# Fitting a helical minibinder to the strands of a PilZ protein

A surface built from beta strands poses a mixed chemical problem: a binder has to cover exposed aromatic and aliphatic side chains while accommodating the charges and backbone polar groups among them. The target here, a PilZ domain-containing protein from Nitrospirota, presents such a surface to an 82-residue minibinder. Every structure and binding outcome described below is computed, not measured.

Target sequence: MEKRKSRRIPVRLEAFILTGEKTYMGSIENVSEDGFEYLVESPIMVPEDFHYEKTVEIYFQIPSGEAVHMYCTVKWLSKRSSVDEPLTIGVKIAVPSPKFSGLIQTLDIVSVN

Starting binder: MNSDEKIASTLKAIKNSIKSSKIKNKKEAEKLVADFFRRLRLVFQIYKNEKLSEEGFKEIFETAKEKFPDLTDEEIDKAKKQ

Folding the sequences together gives this model.
């Protein structure tokens, strides 16, 4: 049985991505059980740092103050007219951390109400 | 990769990002430096290596001084605490 696509919950969580021996700052804009959209706010100096199927690492702090680290795969990138436009990426989380899954469960409770 | 190797690779990535920065504005440089200290602090919250964290903060401090000579030691220390 195929998994049903999870709903996306709007959030705004400051996070950094480690890829290509560089760190990039940005924000997680929405989350689901197995993925998120991320707005890259740092200038992208090396295009190969963000390409389809690239494995990247995300680091952020959930509202409880706990740190989260996960491996993610880039599944899509927003189209840009120039390198100066912000890049949005969609990622799939390899193995969701329990802290991340707990955040999703908390957000689901609030959004249902 | 073990936690020490992870810390070292992340620190290298932070230093690379400072060195490649094209920011020329002092206020933006202070914010960028503060962001890099926060990134390292987050990594050490996960891997919990006190000795490497002290050395890592020192390396970021020196890299920031080299990249942004207009920043004073006090301004970098203030940025570290943000």
């Amino acid at each position: 049985m195929e998994k049903r696509k999870s709903r996306r919950i709007p959030v705004r969580l400051e996070a950094f991505i480690l890829t290509g021996e560089k760190t990039y700052m940005g924000s997680i804009e929405n989350v689901s059980e197995d993925g998120f959209e991320y707005l890259v706010e740092s200038p992208i100096m090396v295009p190969e740092d963000f390409h389809y199927e690239k494995t990247v690492e995300i680091y952020f702090q959930i509202p409880s103050g706990e740190a989260v680290h996960m491996y993610c795969t880039v599944k899509w990138l927003s189209k840009r007219s120039s390198v100066d436009e912000p890049l949005t990426i969609g990622v799939k989380i390899a193995v969701p951390s329990p802290k991340f899954s707990g955040l999703i469960q908390t957000l689901d409770i609030v959004s249902v109400n | 990769m073990n936690s020490d190797e992870k810390i070292a690779s992340t620190l290298k990535a932070i230093k690379n990002s400072i060195k490649s920065s094209k920011i020329k504005n002092k206020k933006e440089a202070e914010k960028l430096v503060a962001d890099f200290f926060r990134r390292l602090r987050l990594v050490f919250q996960i891997y919990k290596n006190e000795k490497l964290s002290e050395e890592g903060f020192k390396e970021i401090f020196e890299t920031a001084k080299e990249k942004f000579p207009d920043l004073t030691d006090e301004e970098i220390d203030k940025a570290k605490k943000q």

The binder's first helix reaches from target Glu57 and Tyr71 to the loop carrying Glu21. Its second helix lies across target Met25, Phe16, Tyr59 and Ala67. Each candidate is made from the parent, meaning the best design so far, and compared with it. Replacements carry forward only when a candidate becomes the new parent.

## The Glu21 loop and the neighbouring strands

The first candidate changes alanine 13 to histidine in the first helix, and computed binding goes down sharply. Binder Ala13 nestles against target Leu18, Glu21 and Lys22, whereas the histidine version yields no reliable bound arrangement. The ring may be hard to accommodate in this parent, but there are no trustworthy contacts to check.

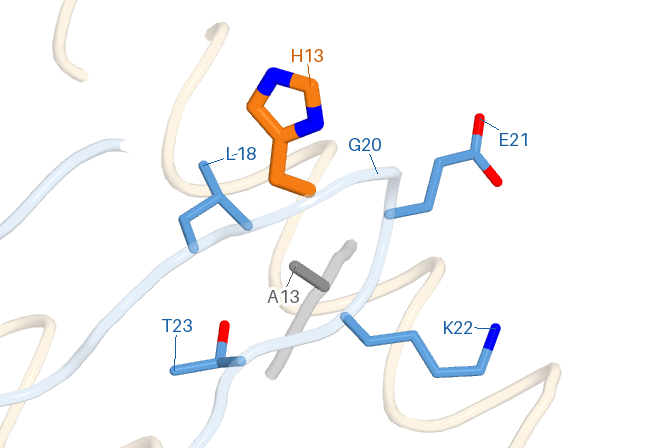
Alanine 13 to histidine near target Leu18, Glu21 and Lys22, with the old side chain gray, the new one orange and target residues blue. Each close-up shows one of several predicted models, with close polar atoms joined by dashes; the text goes by what most predictions agree on, which may be fewer bonds.

Pairing isoleucine 14 to leucine in the first helix with arginine 39 to threonine in the second has a negative predicted effect. Binder Leu14 sits more fully against target Thr23. Threonine keeps the arginine's contact with target Phe16, but not its packing on Met25 or hydrogen bond to Thr23. Binder Lys12 also loses its salt bridge to target Glu21. Either replacement could be responsible.

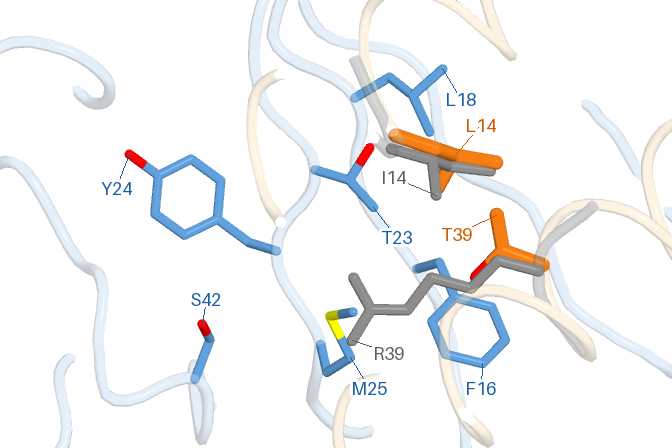
Arginine 39 to threonine and isoleucine 14 to leucine, with target Phe16, Thr23 and Met25.

With lysine 6 to arginine in the first helix and phenylalanine 36 to leucine in the second, the candidate badly underperforms in silico. The parent's Lys6 forms a salt bridge with target Glu57 and a hydrogen bond to Tyr71, while its Phe36 only grazes target Thr23. Although the charge is preserved, no dependable complex emerges, and the two effects cannot be separated.

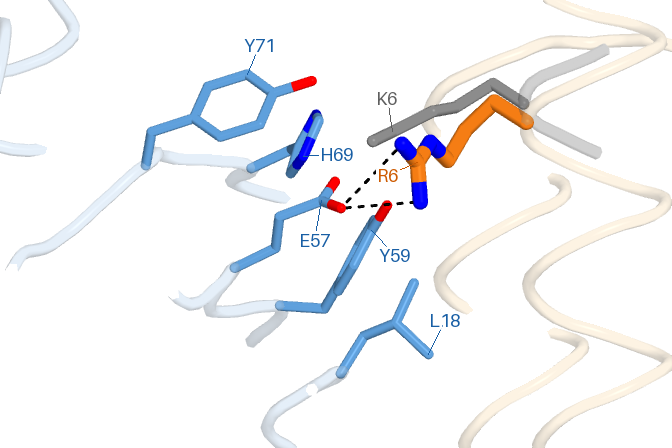
Lysine 6 to arginine beside target Glu57, Tyr59 and Tyr71.

Changing glutamine 45 to asparagine in the second helix sends computed binding far down. Binder Gln45 hydrogen-bonds to target Gln61 and the Gly65 backbone, and rests on Ala67. With asparagine, the binder's placement becomes uncertain. The amide remains but is a methylene closer to the helix, so lost reach is a plausible cause.

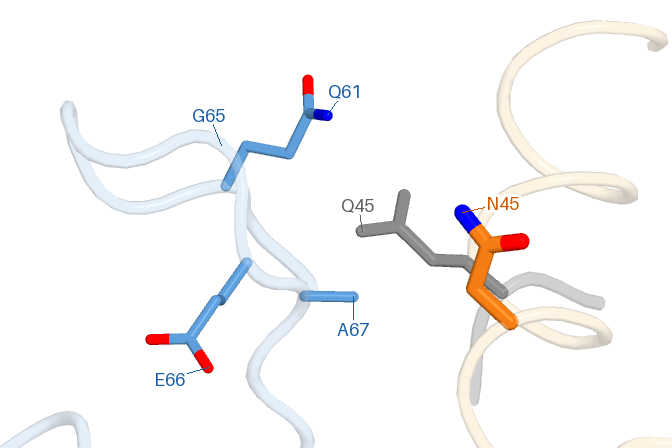
Glutamine 45 to asparagine beside target Gln61, Gly65 and Ala67.

For asparagine 16 to serine, in the first helix, the predicted effect is negative. Binder Asn16 hydrogen-bonds to the backbone of target Glu21, while serine bonds to target Lys22 instead. A bond to the main chain may locate the helix more firmly than one to a flexible lysine.

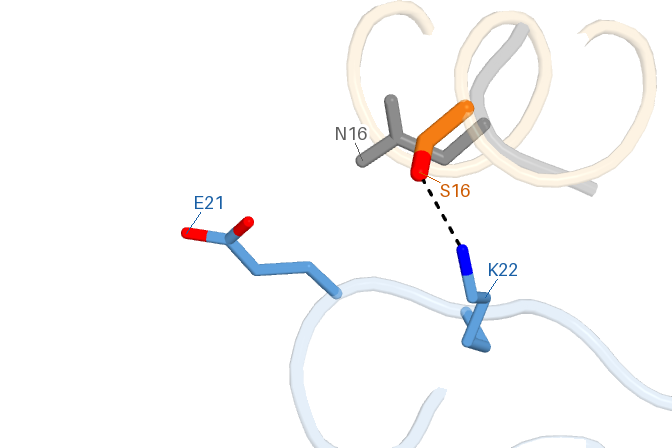
Asparagine 16 to serine with target Glu21 and Lys22.

## Around target Phe16 and Thr23

The candidate carrying arginine 39 to alanine outperforms the parent in silico and takes its place. Alanine still touches target Phe16, though the arginine's contacts with Met25 and Thr23 disappear. Binder Phe36 now settles onto those same target residues. Removing a long, charged side chain seems to let the neighbouring ring close in, which may be worth more than the lost hydrogen bond.

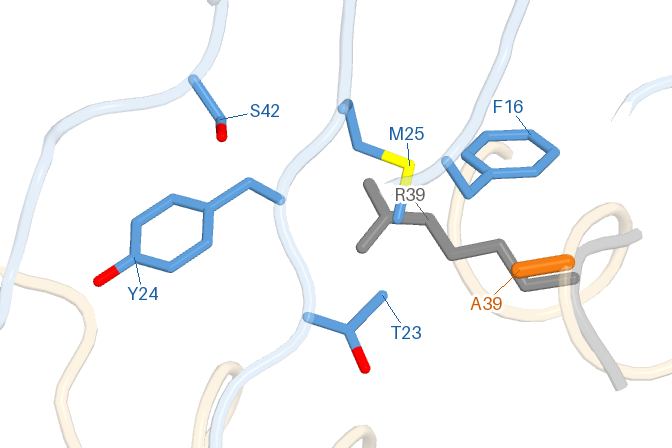
Arginine 39 to alanine near target Phe16, Thr23 and Met25.

On this parent, alanine 13 to histidine has a strongly negative predicted effect. Histidine retains the alanine's contacts with target Glu21 and Lys22, reaches Leu18, and forms a main-chain hydrogen bond with the Thr23 backbone. These apparent gains do not explain the result.

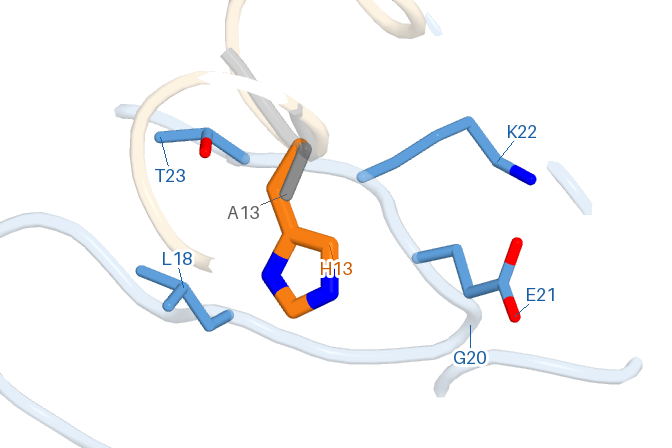
Alanine 13 to histidine with target Leu18, Glu21, Lys22 and Thr23.

Computed binding goes down when alanine 39 to glycine accompanies leucine 42 to threonine, both in the second helix. Glycine scarcely reaches target Phe16. Binder Leu42 covers target Phe16, Phe60 and Gln61, whereas threonine lies against Tyr59 and Phe60. Both replacements withdraw nonpolar surface from target Phe16, and new contacts with that ring from binder Thr10 and Ile14 apparently fail to compensate.

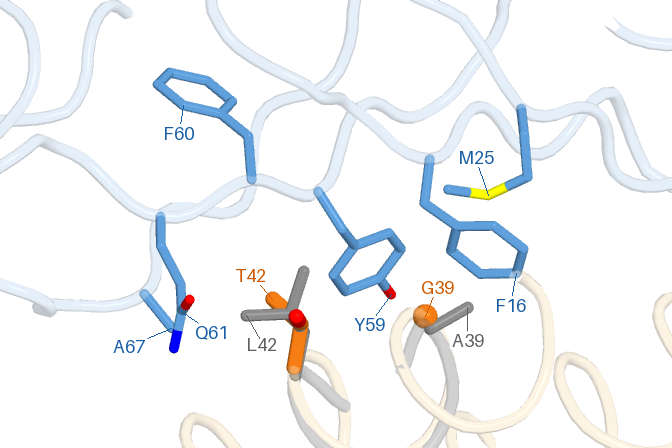
Leucine 42 to threonine and alanine 39 to glycine, with target Phe16, Tyr59, Phe60 and Gln61.

A candidate combining isoleucine 14 to leucine with alanine 39 to valine underperforms in silico. The positions keep their respective target partners, Thr23 and Phe16, but binder Asn16 loses its bond to the target Glu21 backbone. One or both new shapes may nudge the first helix out of position.

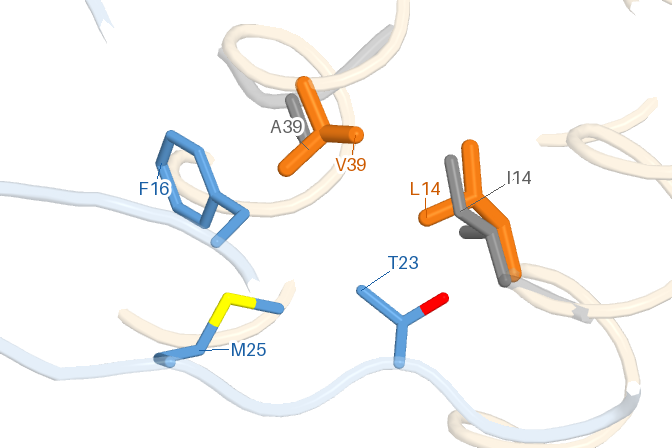
Alanine 39 to valine and isoleucine 14 to leucine near target Phe16, Thr23 and Met25.

The predicted effect of alanine 39 to isoleucine with isoleucine 46 to valine, further along the second helix, is negative. Binder Ile39 reaches target Met25 as well as Phe16, while binder Phe36 lifts off target Thr23. Valine keeps the old contacts with target Tyr59, Ala67 and His69. Crowding at position 39 or thinner packing at 46 could account for the decline.

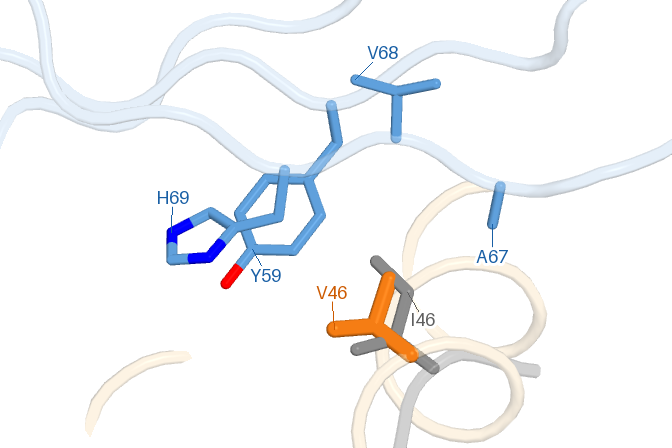
Isoleucine 46 to valine against target Tyr59, Ala67 and His69.

## The charged rim: target Lys22, Glu57 and Glu14

Together, threonine 10 to valine and serine 20 to glutamate, both in the first helix, leave computed binding about level, and the parent stays. Either side chain at binder position 10 only brushes target Leu18, Thr23 and Tyr59. Binder Ser20 hydrogen-bonds to target Lys22 and touches Met45, while glutamate packs against that lysine and forms a salt bridge with it. An exposed ion pair competes with water, which may explain the even trade.

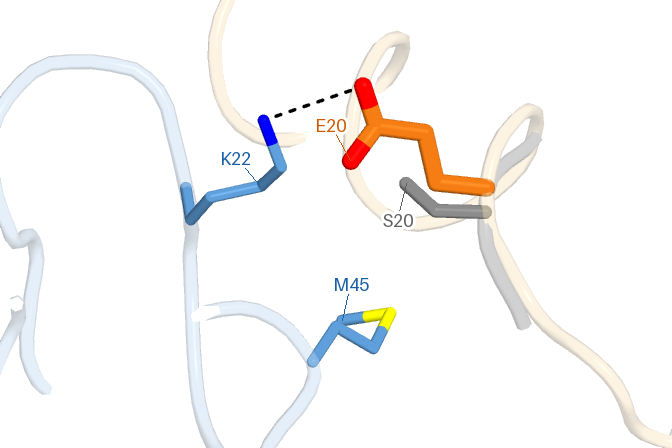
Serine 20 to glutamate with target Lys22 and Met45.

Changing lysine 6 to leucine drives computed binding steeply down. The links to target Glu57 and Tyr71 vanish, leaving a glancing contact with Tyr59. In the second helix, binder Gln45 lets go of target Gly65 and Ala67, and binder Ile46 leaves target His69. The lysine's charged tip appears to help seat this whole end of the binder.

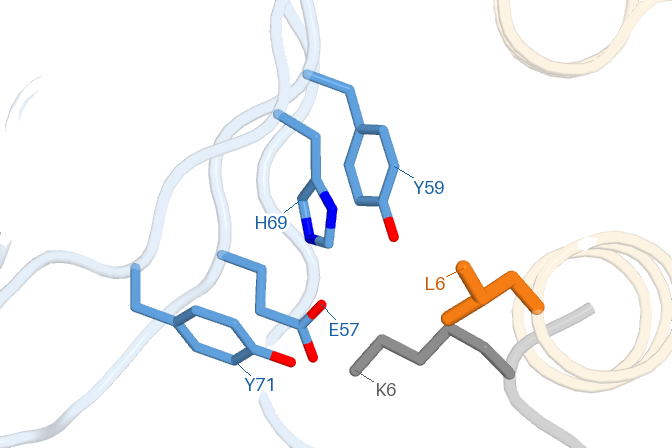
Lysine 6 to leucine near target Glu57, Tyr59, His69 and Tyr71.

Combining alanine 13 to histidine with aspartate 35 to glycine, in the second helix, has a positive predicted effect, and both pass into the new parent. Histidine again adds contact with target Leu18 and a backbone bond to Thr23. Binder Asp35 lies on target Met25, close to the like charge of Glu14, and glycine removes that carboxylate while hardly touching the target. Binder Leu32 now meets target Met25, and binder Ile23 meets target Pro43.

Histidine alone fares very poorly on the same parent, so the change at position 35 makes the difference, perhaps by relieving repulsion or making room. Whether the histidine itself helps remains unknown.

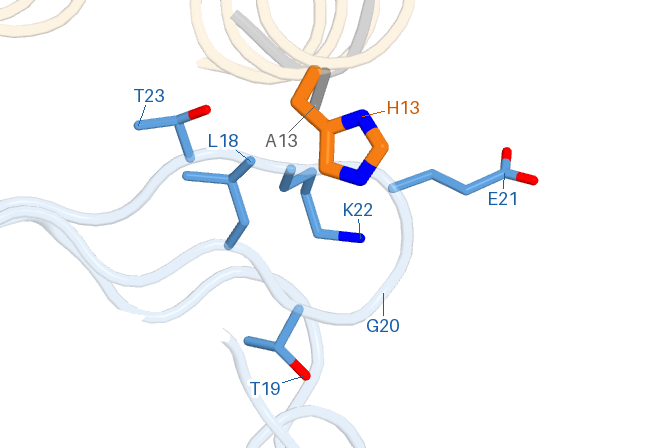
Alanine 13 to histidine alongside target residues Leu18 through Thr23.

The candidate with lysine 6 to proline and, in the second helix, arginine 38 to phenylalanine underperforms by a wide margin in silico. Proline gives up the bonds to target Glu57 and Tyr71 and may distort its helix. Phenylalanine lies against target Glu14 and Met25 but cannot reproduce the arginine's salt bridge to Glu14. Binder His13 also loses its backbone bond to target Thr23. Either lost charge could contribute.

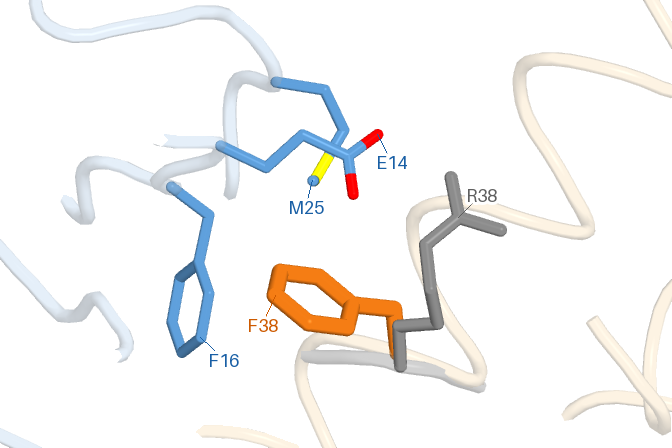
Arginine 38 to phenylalanine with target Glu14, Phe16 and Met25.

For serine 9 to arginine, in the first helix, the predicted effect is roughly neutral, so the parent is kept. Serine has no lasting target contact. Arginine forms a salt bridge with target Glu57, while binder Lys6 loses both that partner and target Tyr71. One cation seems simply to stand in for another, a helical turn away.

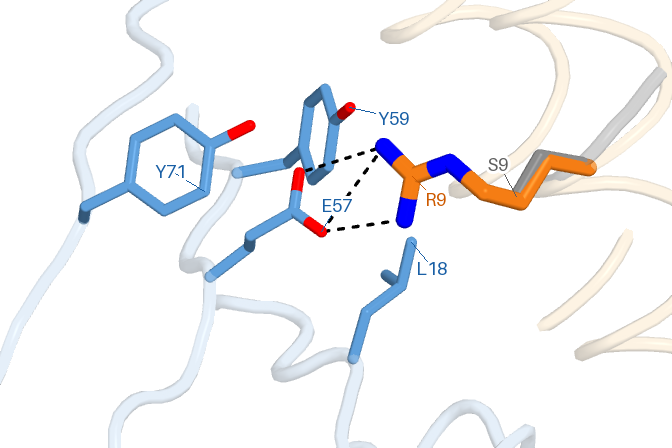
Serine 9 to arginine near target Glu57, Tyr59 and Tyr71.

## Across the site, from target Gln61 to Met25 and the loop

With phenylalanine 36 to leucine and glutamine 45 to isoleucine, computed binding goes down. Leucine preserves the ring's contact with target Thr23. Isoleucine cannot make the glutamine's hydrogen bonds to target Gln61 and Gly65, and only skims Gln61 and Ala67. That loss is a plausible cause, although a cost at binder position 36 cannot be excluded.

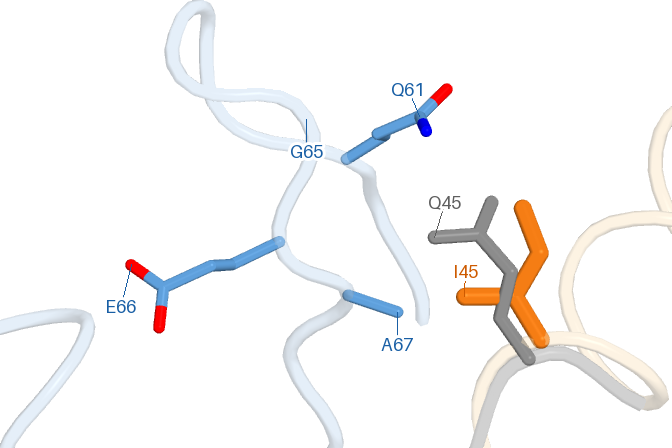
Glutamine 45 to isoleucine beside target Gln61, Gly65 and Ala67.

A candidate changing lysine 12 to glutamine, in the first helix, performs about like the parent in silico and is not kept. By now binder Lys12 makes only faint contact with target Glu21, and glutamine finds no stable partner, so there is probably little to lose. The bond from binder Gln45 to target Gln61 also disappears without evident cost.

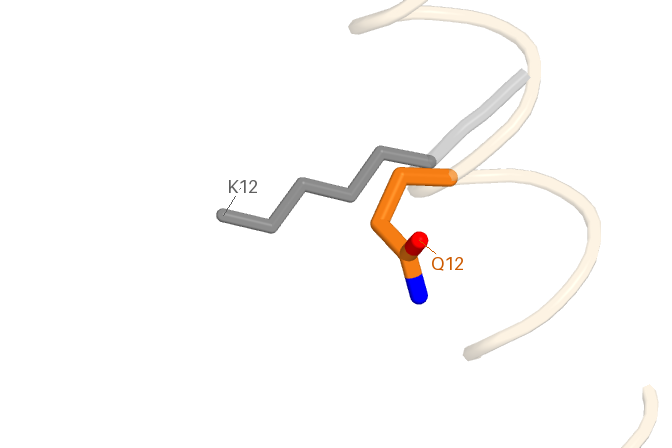
Lysine 12 to glutamine, with no target residue near enough to be drawn.

When histidine 13 to lysine joins leucine 32 to phenylalanine in the second helix, computed binding goes up and the candidate becomes the parent. Lysine keeps the histidine's packing on target Leu18, Glu21 and Lys22 and its backbone bond to Thr23, and adds a hydrogen bond to the Gly20 backbone. Phenylalanine takes over the leucine's contact with target Met25, while binder Ile23 leaves target Pro43. The gain could come from the new bond, a favorable pairing of ring and methionine, or both.

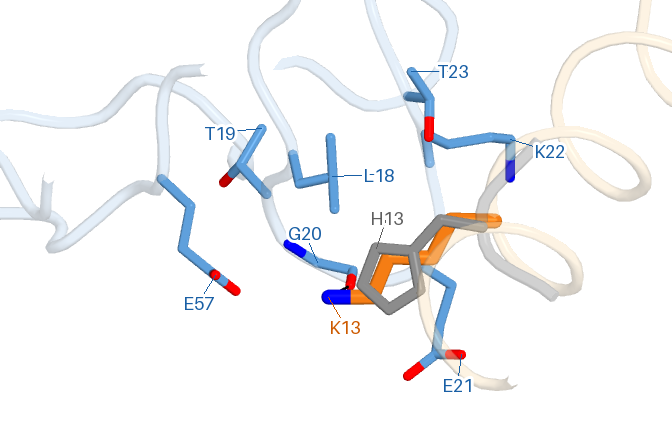
Histidine 13 to lysine with target Leu18, Gly20, Glu21, Lys22 and Thr23.

Serine 3 to aspartate, early in the first helix, together with lysine 13 to serine leaves computed binding essentially unchanged, and neither is adopted. Binder position 3 has no persistent target contact in either form. Binder Ser13 gives up target Leu18 and Gly20 but keeps Glu21, Lys22 and the backbone bond to Thr23, and gains a further hydrogen bond to Thr23. That bond may offset what is lost with the lysine.

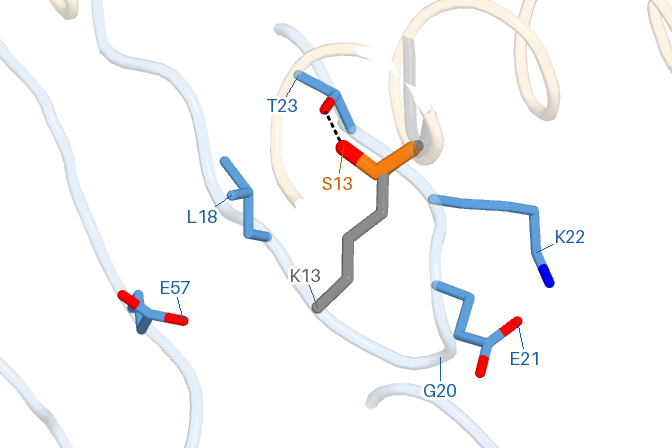
Lysine 13 to serine near target Leu18, Gly20 and Thr23.

## The interface as a whole

The best design carries alanine 13 to lysine, leucine 32 to phenylalanine, aspartate 35 to glycine and arginine 39 to alanine. It far outperforms the starting binder in silico, and its interface is predicted with confidence.

Final binder: MNSDEKIASTLKKIKNSIKSSKIKNKKEAEKFVAGFFRALRLVFQIYKNEKLSEEGFKEIFETAKEKFPDLTDEEIDKAKKQ

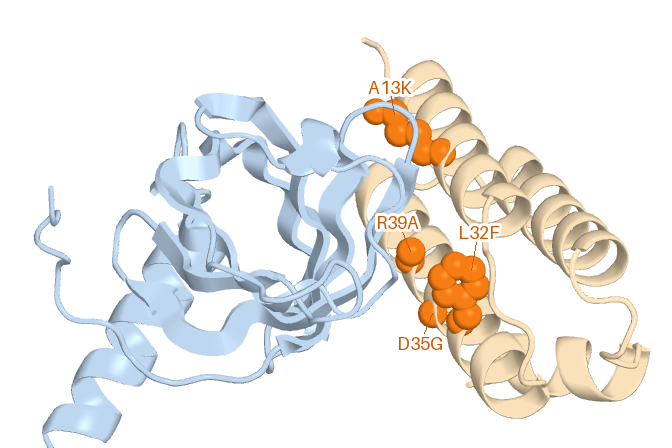
The final complex, with the target pale blue, the binder pale orange and side chains that differ from the start as orange spheres.

The predictions favor a close, nonpolar fit over the target's strands. Binder Ala39 and Leu42 cover target Phe16, binder Val43 and Ile46 cover target Tyr59, and binder Phe32 and Phe36 meet target Met25. Alanine is preferred to arginine at position 39. Glycine and beta-branched residues there appear only in losing candidates, though always alongside another replacement. Aspartate at binder position 35, close to target Glu14, looks best avoided, while binder Arg38 offers that glutamate a complementary charge.

Around this core, the predictions favor polar groups with the proper reach: a cation for target Glu57, supplied by binder Lys6, and the amides of binder Gln45 and Asn16 for the target backbone at Gly65 and Glu21. Shortening those amide side chains or making position 6 nonpolar lowers computed binding. Binder position 13 accommodates lysine or serine, each hydrogen-bonded in or beside the target's loop, whereas histidine fares well only with glycine at 35. New salt bridges from binder positions 9 and 20 bring no clear predicted gain.